# Mutating a nanobody against a Pseudomonas DUF4274 domain-containing protein

Target, the DUF4274 domain-containing protein: MEEPDLTPLILDVIREHLESATPADWHAYADGSNYSDNQPGLKWLLDQPSLEVATALTIYWNLGAAWYVAFEHVEQVDDAETFEMLRLIETRVQNGFYQGRSIWFDPMQSESARPDDYPDQPVNRPVPPAMLQVVNGTEYYDQELVQSEYDDGLPLHVSQRIHDLFDSL

Starting nanobody, numbered sequentially along the chain: DVQLQASGGGSVQAGGSLRLSCVASQNFAGSFQSGWYRQVPGSQRERVALIVMSFTKYAGSVEGRFTISRDNAKNSIYLQMNNLKPEDSAVYYCRAQSEHEYWGQGTQVTVSS

In silico complex, binder last:
């Protein structure tokens, strides 16, 4: 007897959350979600002009930008989709597409992925300087609060809705 | 068609650990809903653990002792079983589902007192 496919239902719950969420919620998602399955949410966020620059930079480094400095052309990589996302973020940050600057961020002080994560990686195409900027916002990402109020980058009530879907099995 | 090969069963004393593996013969995308099930002869098959995307659910009797995981690059799912008890003895089957469901052949786990 086949069980229902929960994947599209889970994706719908996540999208509904992101569409009504705050900039702090978006940042928590970008920092704490699982990068093996978060690309649909990330792509939606990256299309929002109101996205915080700090959040765009968080996504950029968490996608593995420090590893990709070795590669100049998409033909050199196994994951063309991630490569193209990294280039898109660079273009949009450089062109001022993202308007939010309230959240403080320094890529070199990140507790997630950082520019220096792969010190032995050859640098054949350095990241644009804009991706290394310190964003001097007045709102700080509070990791202790995030650990108590979020589960893998989702508010606890959203995470509970996802777990409740498993009861339909 | 996808074919699933389960392995890693065996005999262990109570309190021990085993790690089960399930390898798919074809592209086993992360979109598949996957899990581990177990059956004692004469009983119905019981869902032990389920993984959908990165989200998991466990049977109450194994929660905190068992961990399901997935490696999409290796077309594999795993079940780490710690602090095993005699009541965990069963044949364990892996399952993958999308529009169709596929089952592994089973691997025996035997836990002695």
């Amino acid at each position: 007897m086949e069980e229902p496919d929960l994947t599209p239902l889970i994706l719908d719950v996540i999208r509904e959350h992101l569409e009504s969420a705050t900039p702090a919620d978006w940042h928590a998602y970008a920092d704490g979600s699982n990068y093996s399955d978060n690309q649909p949410g990330l792509k939606w966020l990256l299309d929002q002009p109101s996205l915080e620059v700090a959040t765009a930079l968080t996504i950029y480094w968490n996608l593995g930008a420090a590893w990709y400095v070795a590669f100049e052309h998409v033909e050199q990589v196994d994951d063309a989709e991630t490569f193209e996302m990294l280039r898109l973020i660079e273009t949009r940050v450089q062109n001022g597409f993202y308007q939010g600057r309230s959240i403080w961020f320094d890529p070199m002080q990140s507790e997630s992925a950082r520019p220096d994560d792969y010190p032995d990686q050859p640098v054949n195409r350095p990241v644009p300087p804009a991706m290394l900027q310190v964003v001097n916002g007045t709102e700080y990402y509070d990791q202790e609060l995030v650990q108590s109020e979020y589960d893998d980058g989702l508010p606890l009530h959203v995470s509970q809705r996802i777990h409740d879907l498993f009861d339909s099995l | 068609d996808v074919q699933l090969q389960a392995s890693g069963g065996g005999s262990v004393q109570a309190g021990g650990s085993l790690r089960l593996s399930c390898v798919a013969s074809q592209n086993f995308a992360g979109s598949f809903q996957s899990g581990w099930y177990r059956q004692v002869p004469g009983s119905q098959r019981e869902r032990v653990a389920l993984i959908v995307m990165s989200f998991t659910k466990y049977a109450g009797s194994v929660e905190g002792r068992f961990t399901i995981s997935r490696d999409n690059a290796k077309n594999s799912i795993y079940l780490q079983m710690n602090n095993l008890k005699p009541e965990d003895s069963a044949v364990y089957y892996c399952r993958a589902q999308s529009e169709h469901e596929y089952w592994g052949q089973g691997t025996q786990v035997t836990v002695s007192s």

Every structure and outcome described here comes from computer prediction rather than measurement.

## Design 1: phenylalanine 55 to aspartate

What happens when the binder's Phe55, in CDR2, becomes aspartate?

Result: Predicted affinity falls sharply. Phe55 rests against the target's Ile10, Ile162 and Phe166, a hydrophobic patch on helices, and with aspartate the binder has no reliable placement. A short, charged side chain probably cannot replace the ring on so oily a surface. The starting sequence remains the working design.

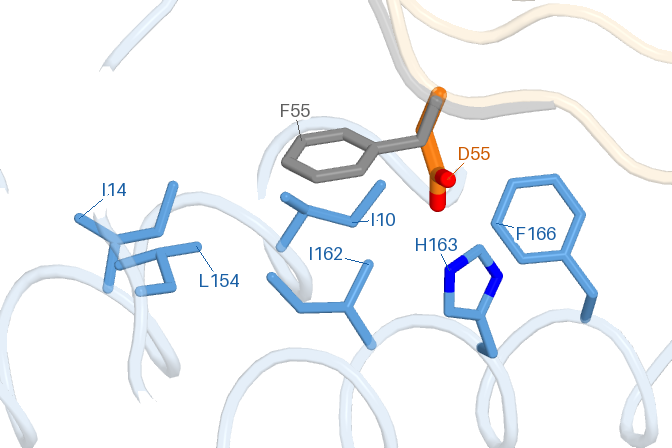
Phenylalanine 55 (old side chain, gray) to aspartate (new, orange), overlaid on the earlier pose, with target residues including Ile10, Ile162 and Phe166 in blue. Only one of the repeated predictions is pictured each time, with dashes for its possible hydrogen bonds; a bond that most other predictions lack is treated as absent in the text.

## Design 2: leucine 50 to phenylalanine, valine 52 to glycine, serine 54 to arginine, glutamate 99 to aspartate

How do three mutations in CDR2 and one in CDR3 fare together?

Result: The calculation strongly disfavors them. In the working design, Leu50 meets the target's Phe166, Val52 nestles among its Leu6, Thr7, Ile10 and Phe166, and Ser54 contacts its Asn34 and Asp37. Glu99 only grazes target Glu2. The variant cannot be placed with confidence. Stripping away Val52's side chain is a plausible cause, but the four effects cannot be separated.

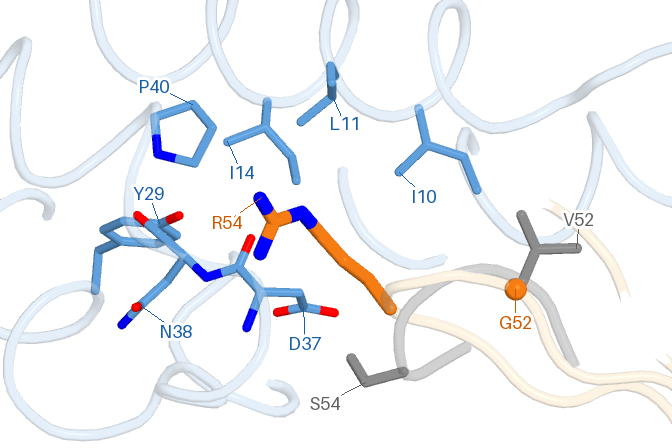
Serine 54 to arginine and valine 52 to glycine, overlaid on the earlier pose near target Ile10, Leu11 and Asp37.

## Design 3: valine 52 to methionine, phenylalanine 55 to leucine, arginine 95 to tyrosine, glutamate 101 to leucine

What follows from reshaping two hydrophobic CDR2 residues and removing two CDR3 charges?

Result: This design is predicted to bind much worse. Beforehand, Val52 and Phe55 share the target's Ile10 and Phe166, Arg95 forms a salt bridge with its Glu3, and Glu101 lies against its Glu2. Afterward, no dependable binding mode emerges. Both altered packing and the missing charge pair may contribute.

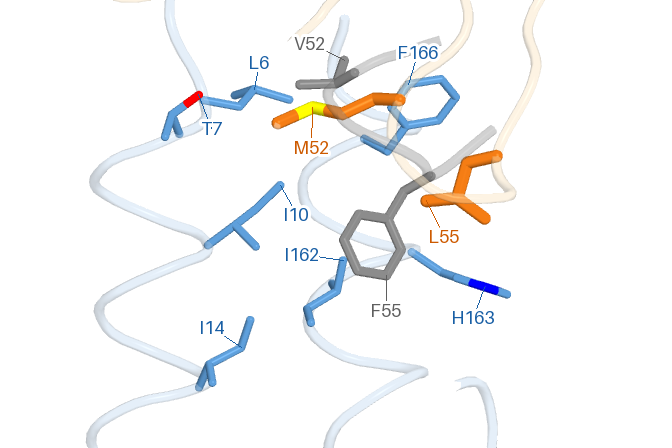
Valine 52 to methionine and phenylalanine 55 to leucine, with target Leu6, Ile10, Ile162 and Phe166.

## Design 4: serine 54 to histidine

What does a larger polar side chain do at this CDR2 position?

Result: Predicted affinity rises, and His54 joins the working design. Serine touches the target's Asn34 and hydrogen bonds through its backbone to target Asp37. Histidine keeps both contacts, packs against Asp37, and adds hydrogen bonds to the target's Asp37 and Asp152. Its longer reach and hydrogen-donating ring appear to suit these acidic loops.

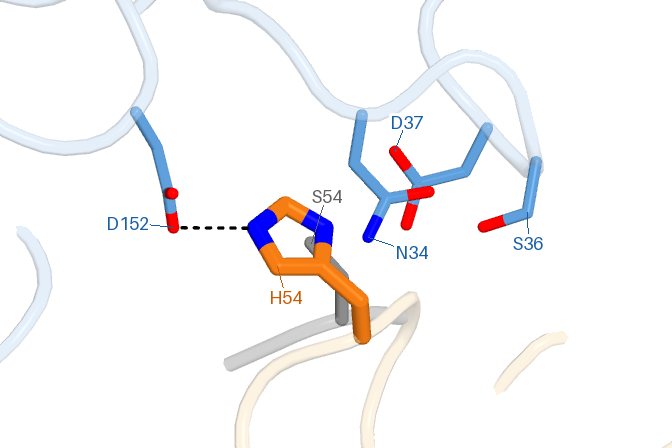
Serine 54 to histidine, with target Asn34, Ser36, Asp37 and Asp152.

## Design 5: arginine 95 to glutamine

How does the binder respond when Arg95, in CDR3, becomes neutral but stays polar?

Result: Glutamine is heavily disfavored by the calculation. Arginine's salt bridge to target Glu3 disappears, and glutamine makes no lasting contact. The binder shifts: its Phe32 moves onto the target's Ile10, Leu11 and Asp37, while Val52 leaves target Thr7 and Ile10, and Met53 leaves Thr7. The salt bridge may therefore help hold the whole binder in position.

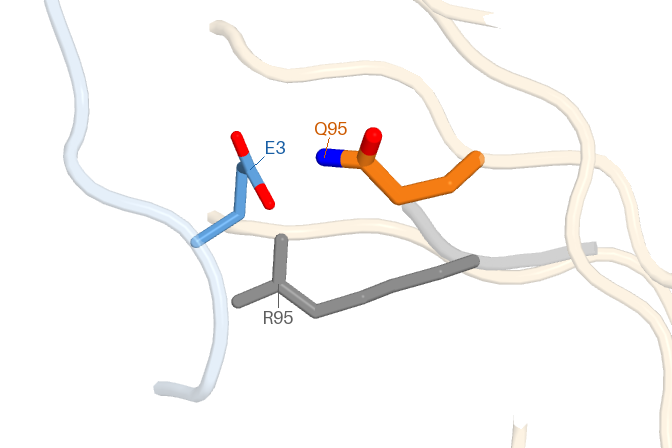
Arginine 95 to glutamine, with target Glu3.

## Design 6: arginine 95 to threonine

What if the same arginine becomes a small, branched threonine?

Result: The design is predicted to bind worse. Threonine also lacks a steady target contact, and the binder shifts with the same gains at Phe32 and losses at Val52 and Met53. The lost charge is again the likely cause, though the contacts do not explain why threonine costs less than glutamine.

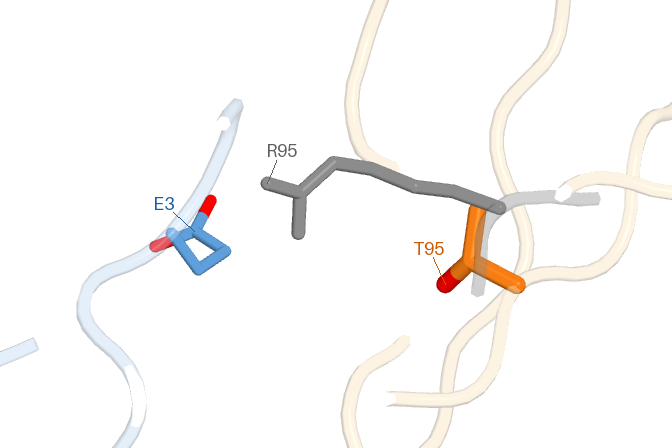
Arginine 95 to threonine, with target Glu3.

## Design 7: arginine 95 to leucine

How does a hydrophobic side chain compare with Arg95?

Result: Predicted affinity falls steeply. Leucine touches target Glu3 but cannot pair with its charge. The binder moves again, bringing His54 against target Asp152 and Met53 away from target Thr7. All three neutral replacements fare worse, suggesting that the positive charge matters, and the working design keeps Arg95.

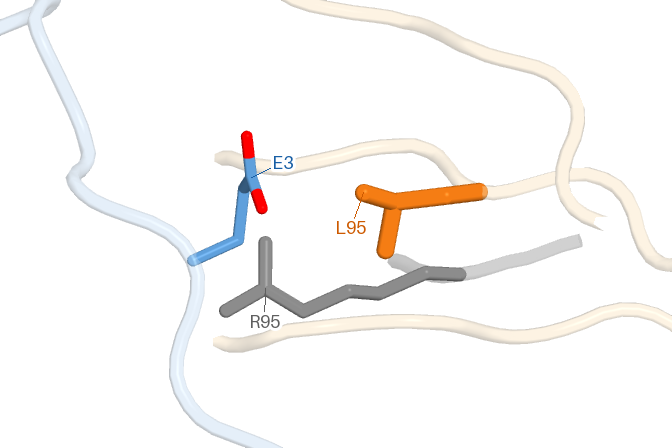
Arginine 95 to leucine, with target Glu3.

## Design 8: phenylalanine 32 to glutamine, methionine 53 to lysine, phenylalanine 55 to valine, threonine 56 to leucine

What is the combined effect of one CDR1 mutation and three in CDR2?

Result: The set is strongly disfavored by the calculation. In the working design, Met53 lies against the target's Thr7, Ile10, Leu11 and Asp37, and Phe55 covers the hydrophobic patch. Phe32 merely brushes target Thr7, and Thr56 has no regular partner. The variant finds no convincing fit. Putting a charge at 53 and shrinking 55 could both spoil the packing, although neither is tested alone.

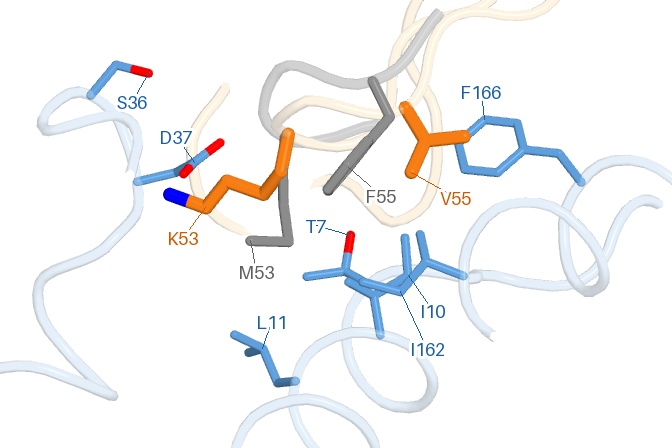
Methionine 53 to lysine and phenylalanine 55 to valine, overlaid on the earlier pose near target Ile10, Leu11, Asp37 and Phe166.

## Design 9: threonine 56 to tyrosine

What happens when Thr56, in CDR2, gives way to an aromatic residue?

Result: Predicted affinity falls, so Thr56 stays. Neither threonine nor tyrosine touches the target consistently, which leaves the loss unexplained by the contacts.

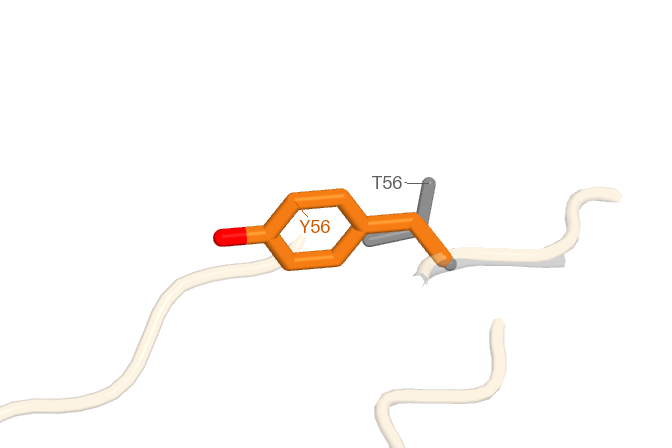
Threonine 56 to tyrosine, with no target residue close enough to draw.

## Design 10: phenylalanine 55 to tyrosine

What does adding a hydroxyl to the binder's Phe55 ring do?

Result: The design is predicted to bind better, and Tyr55 is carried forward alongside His54. Tyrosine preserves the packing against target Ile10, Ile162 and Phe166 and also reaches target His163. The gain probably comes from extending a ring that already fits toward a more polar neighbor.

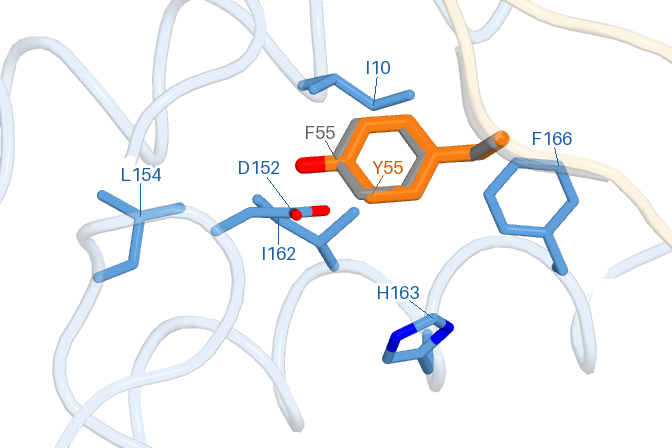
Phenylalanine 55 to tyrosine, with target Ile10, Ile162, His163 and Phe166.

## Design 11: leucine 50 to phenylalanine, tyrosine 55 to tryptophan, lysine 57 to arginine, serine 98 to alanine

How do three larger CDR2 side chains and a smaller one in CDR3 fare?

Result: The calculation disfavors the combination. Phe50 retains leucine's contacts with target Phe166 and Leu169. Trp55 holds the hydrophobic patch but trades target His163 for a hydrogen bond to Asp152, while Arg57 stays on target Phe166 and adds a salt bridge to Asp167.

Ala98 gives up a faint contact with target Asp5. Elsewhere, Val52 loses target Leu6, and Gln97 loses its hydrogen bond to the backbone of target Glu3. The added bulk may disturb the fit more than the new bonds repay, though no single mutation can be blamed.

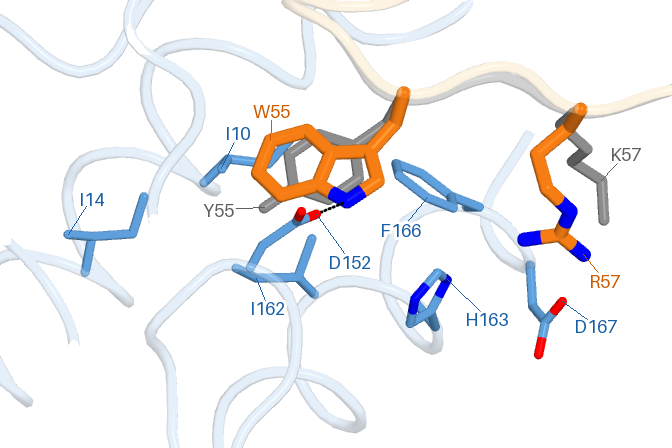
Tyrosine 55 to tryptophan and lysine 57 to arginine, with target Asp152, His163, Phe166 and Asp167.

## Design 12: glutamine 33 to asparagine, valine 52 to lysine, methionine 53 to tyrosine, serine 98 to threonine

What comes of these mutations across all three CDRs?

Result: Predicted affinity drops a long way. In the working design, Gln33 hydrogen bonds to the backbone of target Pro4 and Leu6, Val52 and Met53 press against the helix bearing target Ile10, and Ser98 skims target Asp5. The variant's position on the target is uncertain. Lysine in valine's largely hydrophobic site is one likely problem, and the shorter Asn33 may be another.

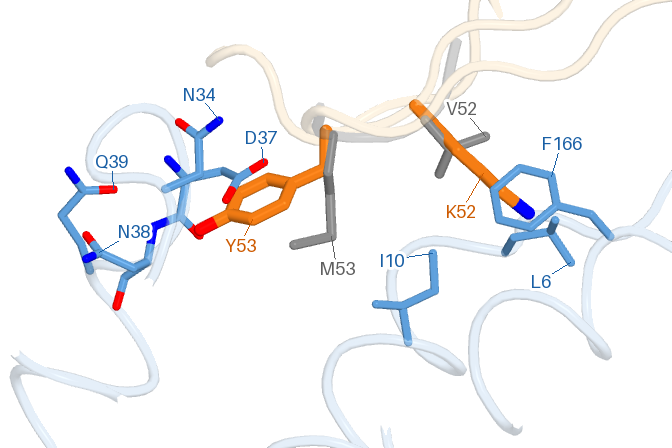
Methionine 53 to tyrosine and valine 52 to lysine, overlaid on the earlier pose near target Leu6, Ile10, Asp37 and Phe166.

## Design 13: leucine 50 to glutamine

What if Leu50, in CDR2, becomes a polar residue of similar size?

Result: This design is predicted to bind far worse, so Leu50 is retained. Leucine contacts both Phe166 and Leu169 of the target, whereas glutamine keeps only Phe166. The binder's framework Arg47 also loses its hydrogen bond to the Leu169 backbone. A hydrophobic residue at 50 seems to help secure the end of the target chain.

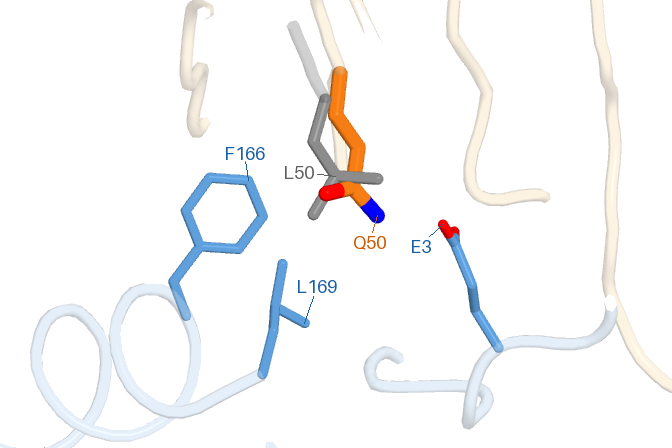
Leucine 50 to glutamine, with target Glu3, Phe166 and Leu169.

## Design 14: serine 31 to glutamate, glutamine 97 to leucine, serine 98 to histidine, glutamate 99 to glycine

What is the effect of changing one CDR1 residue and three consecutive CDR3 residues?

Result: The calculation favors this set, and all four mutations enter the working design. Position 97 exchanges a hydrogen bond to the backbone of target Glu3 for packing against target Asp5. His98 only brushes Asp5, as serine does. Glu31 and Gly99 lightly touch target Thr7 and Asp5, respectively, where their predecessors have no steady contact. The binder's Arg47 also gains packing against Glu3. A closer fit to the target's N-terminal loop may explain the gain, but the credit belongs to the group.

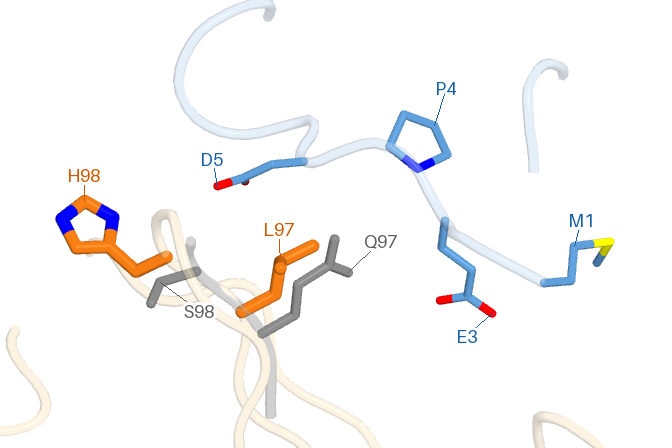
Glutamine 97 to leucine and serine 98 to histidine, with target Met1, Glu3, Pro4 and Asp5.

## Design 15: glycine 99 to proline

How does stiffening CDR3 at Gly99 affect the binder?

Result: Predicted affinity falls, and Gly99 stays. Glycine's light touch on target Asp5 is absent with proline. So faint a contact explains little, and proline may instead restrict the shape of the loop.

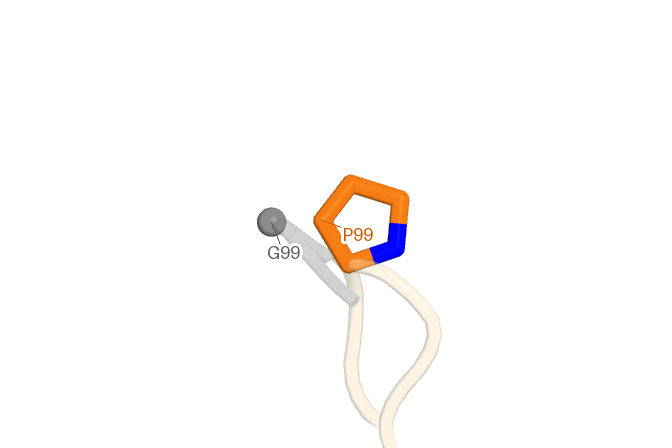
Glycine 99 to proline, with no target residue close enough to draw.

## The final design

The best sequence overall is design 14: DVQLQASGGGSVQAGGSLRLSCVASQNFAGEFQSGWYRQVPGSQRERVALIVMHYTKYAGSVEGRFTISRDNAKNSIYLQMNNLKPEDSAVYYCRALHGHEYWGQGTQVTVSS

It combines serine 54 to histidine and phenylalanine 55 to tyrosine with the mutations that give Glu31, Leu97, His98 and Gly99. It is predicted to bind far better than the starting nanobody, and its interface is modelled with confidence.

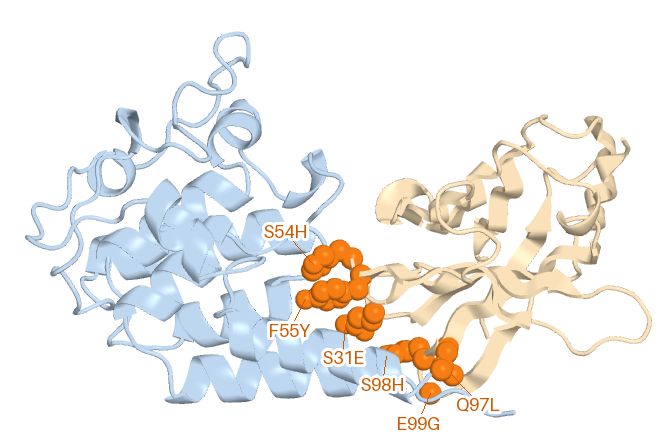
The final complex, with the target pale blue, the binder pale orange and side chains that differ from the start as orange spheres.

## What this target wants from a binder

The predictions favor a hydrophobic CDR2 face against the target's helices, centered on its Ile10 and Phe166. The binder supplies this with Leu50, compact Val52, flexible Met53 and an aromatic ring at 55, where tyrosine does best among the residues tried. Beside them, histidine at 54 offers hydrogen bonds to the target's Asp37 and Asp152.

At the target's N-terminal loop, the predictions favor positive charge around Glu3, provided by the binder's Arg95 and Arg47, with a hydrogen bond from its Tyr37. Gln33 holds that loop's backbone and Leu97 rests on its Asp5, although of these binder positions only 95 is tested alone.

The clearest things to avoid are a neutral residue at 95, a polar one at 50 and an acidic one at 55. Tyrosine at 56 and proline at 99 are also disfavored, as is every tested combination that replaces Val52 or Met53. Extra hydrogen bonds or salt bridges need not raise predicted affinity when existing contacts are lost along the way.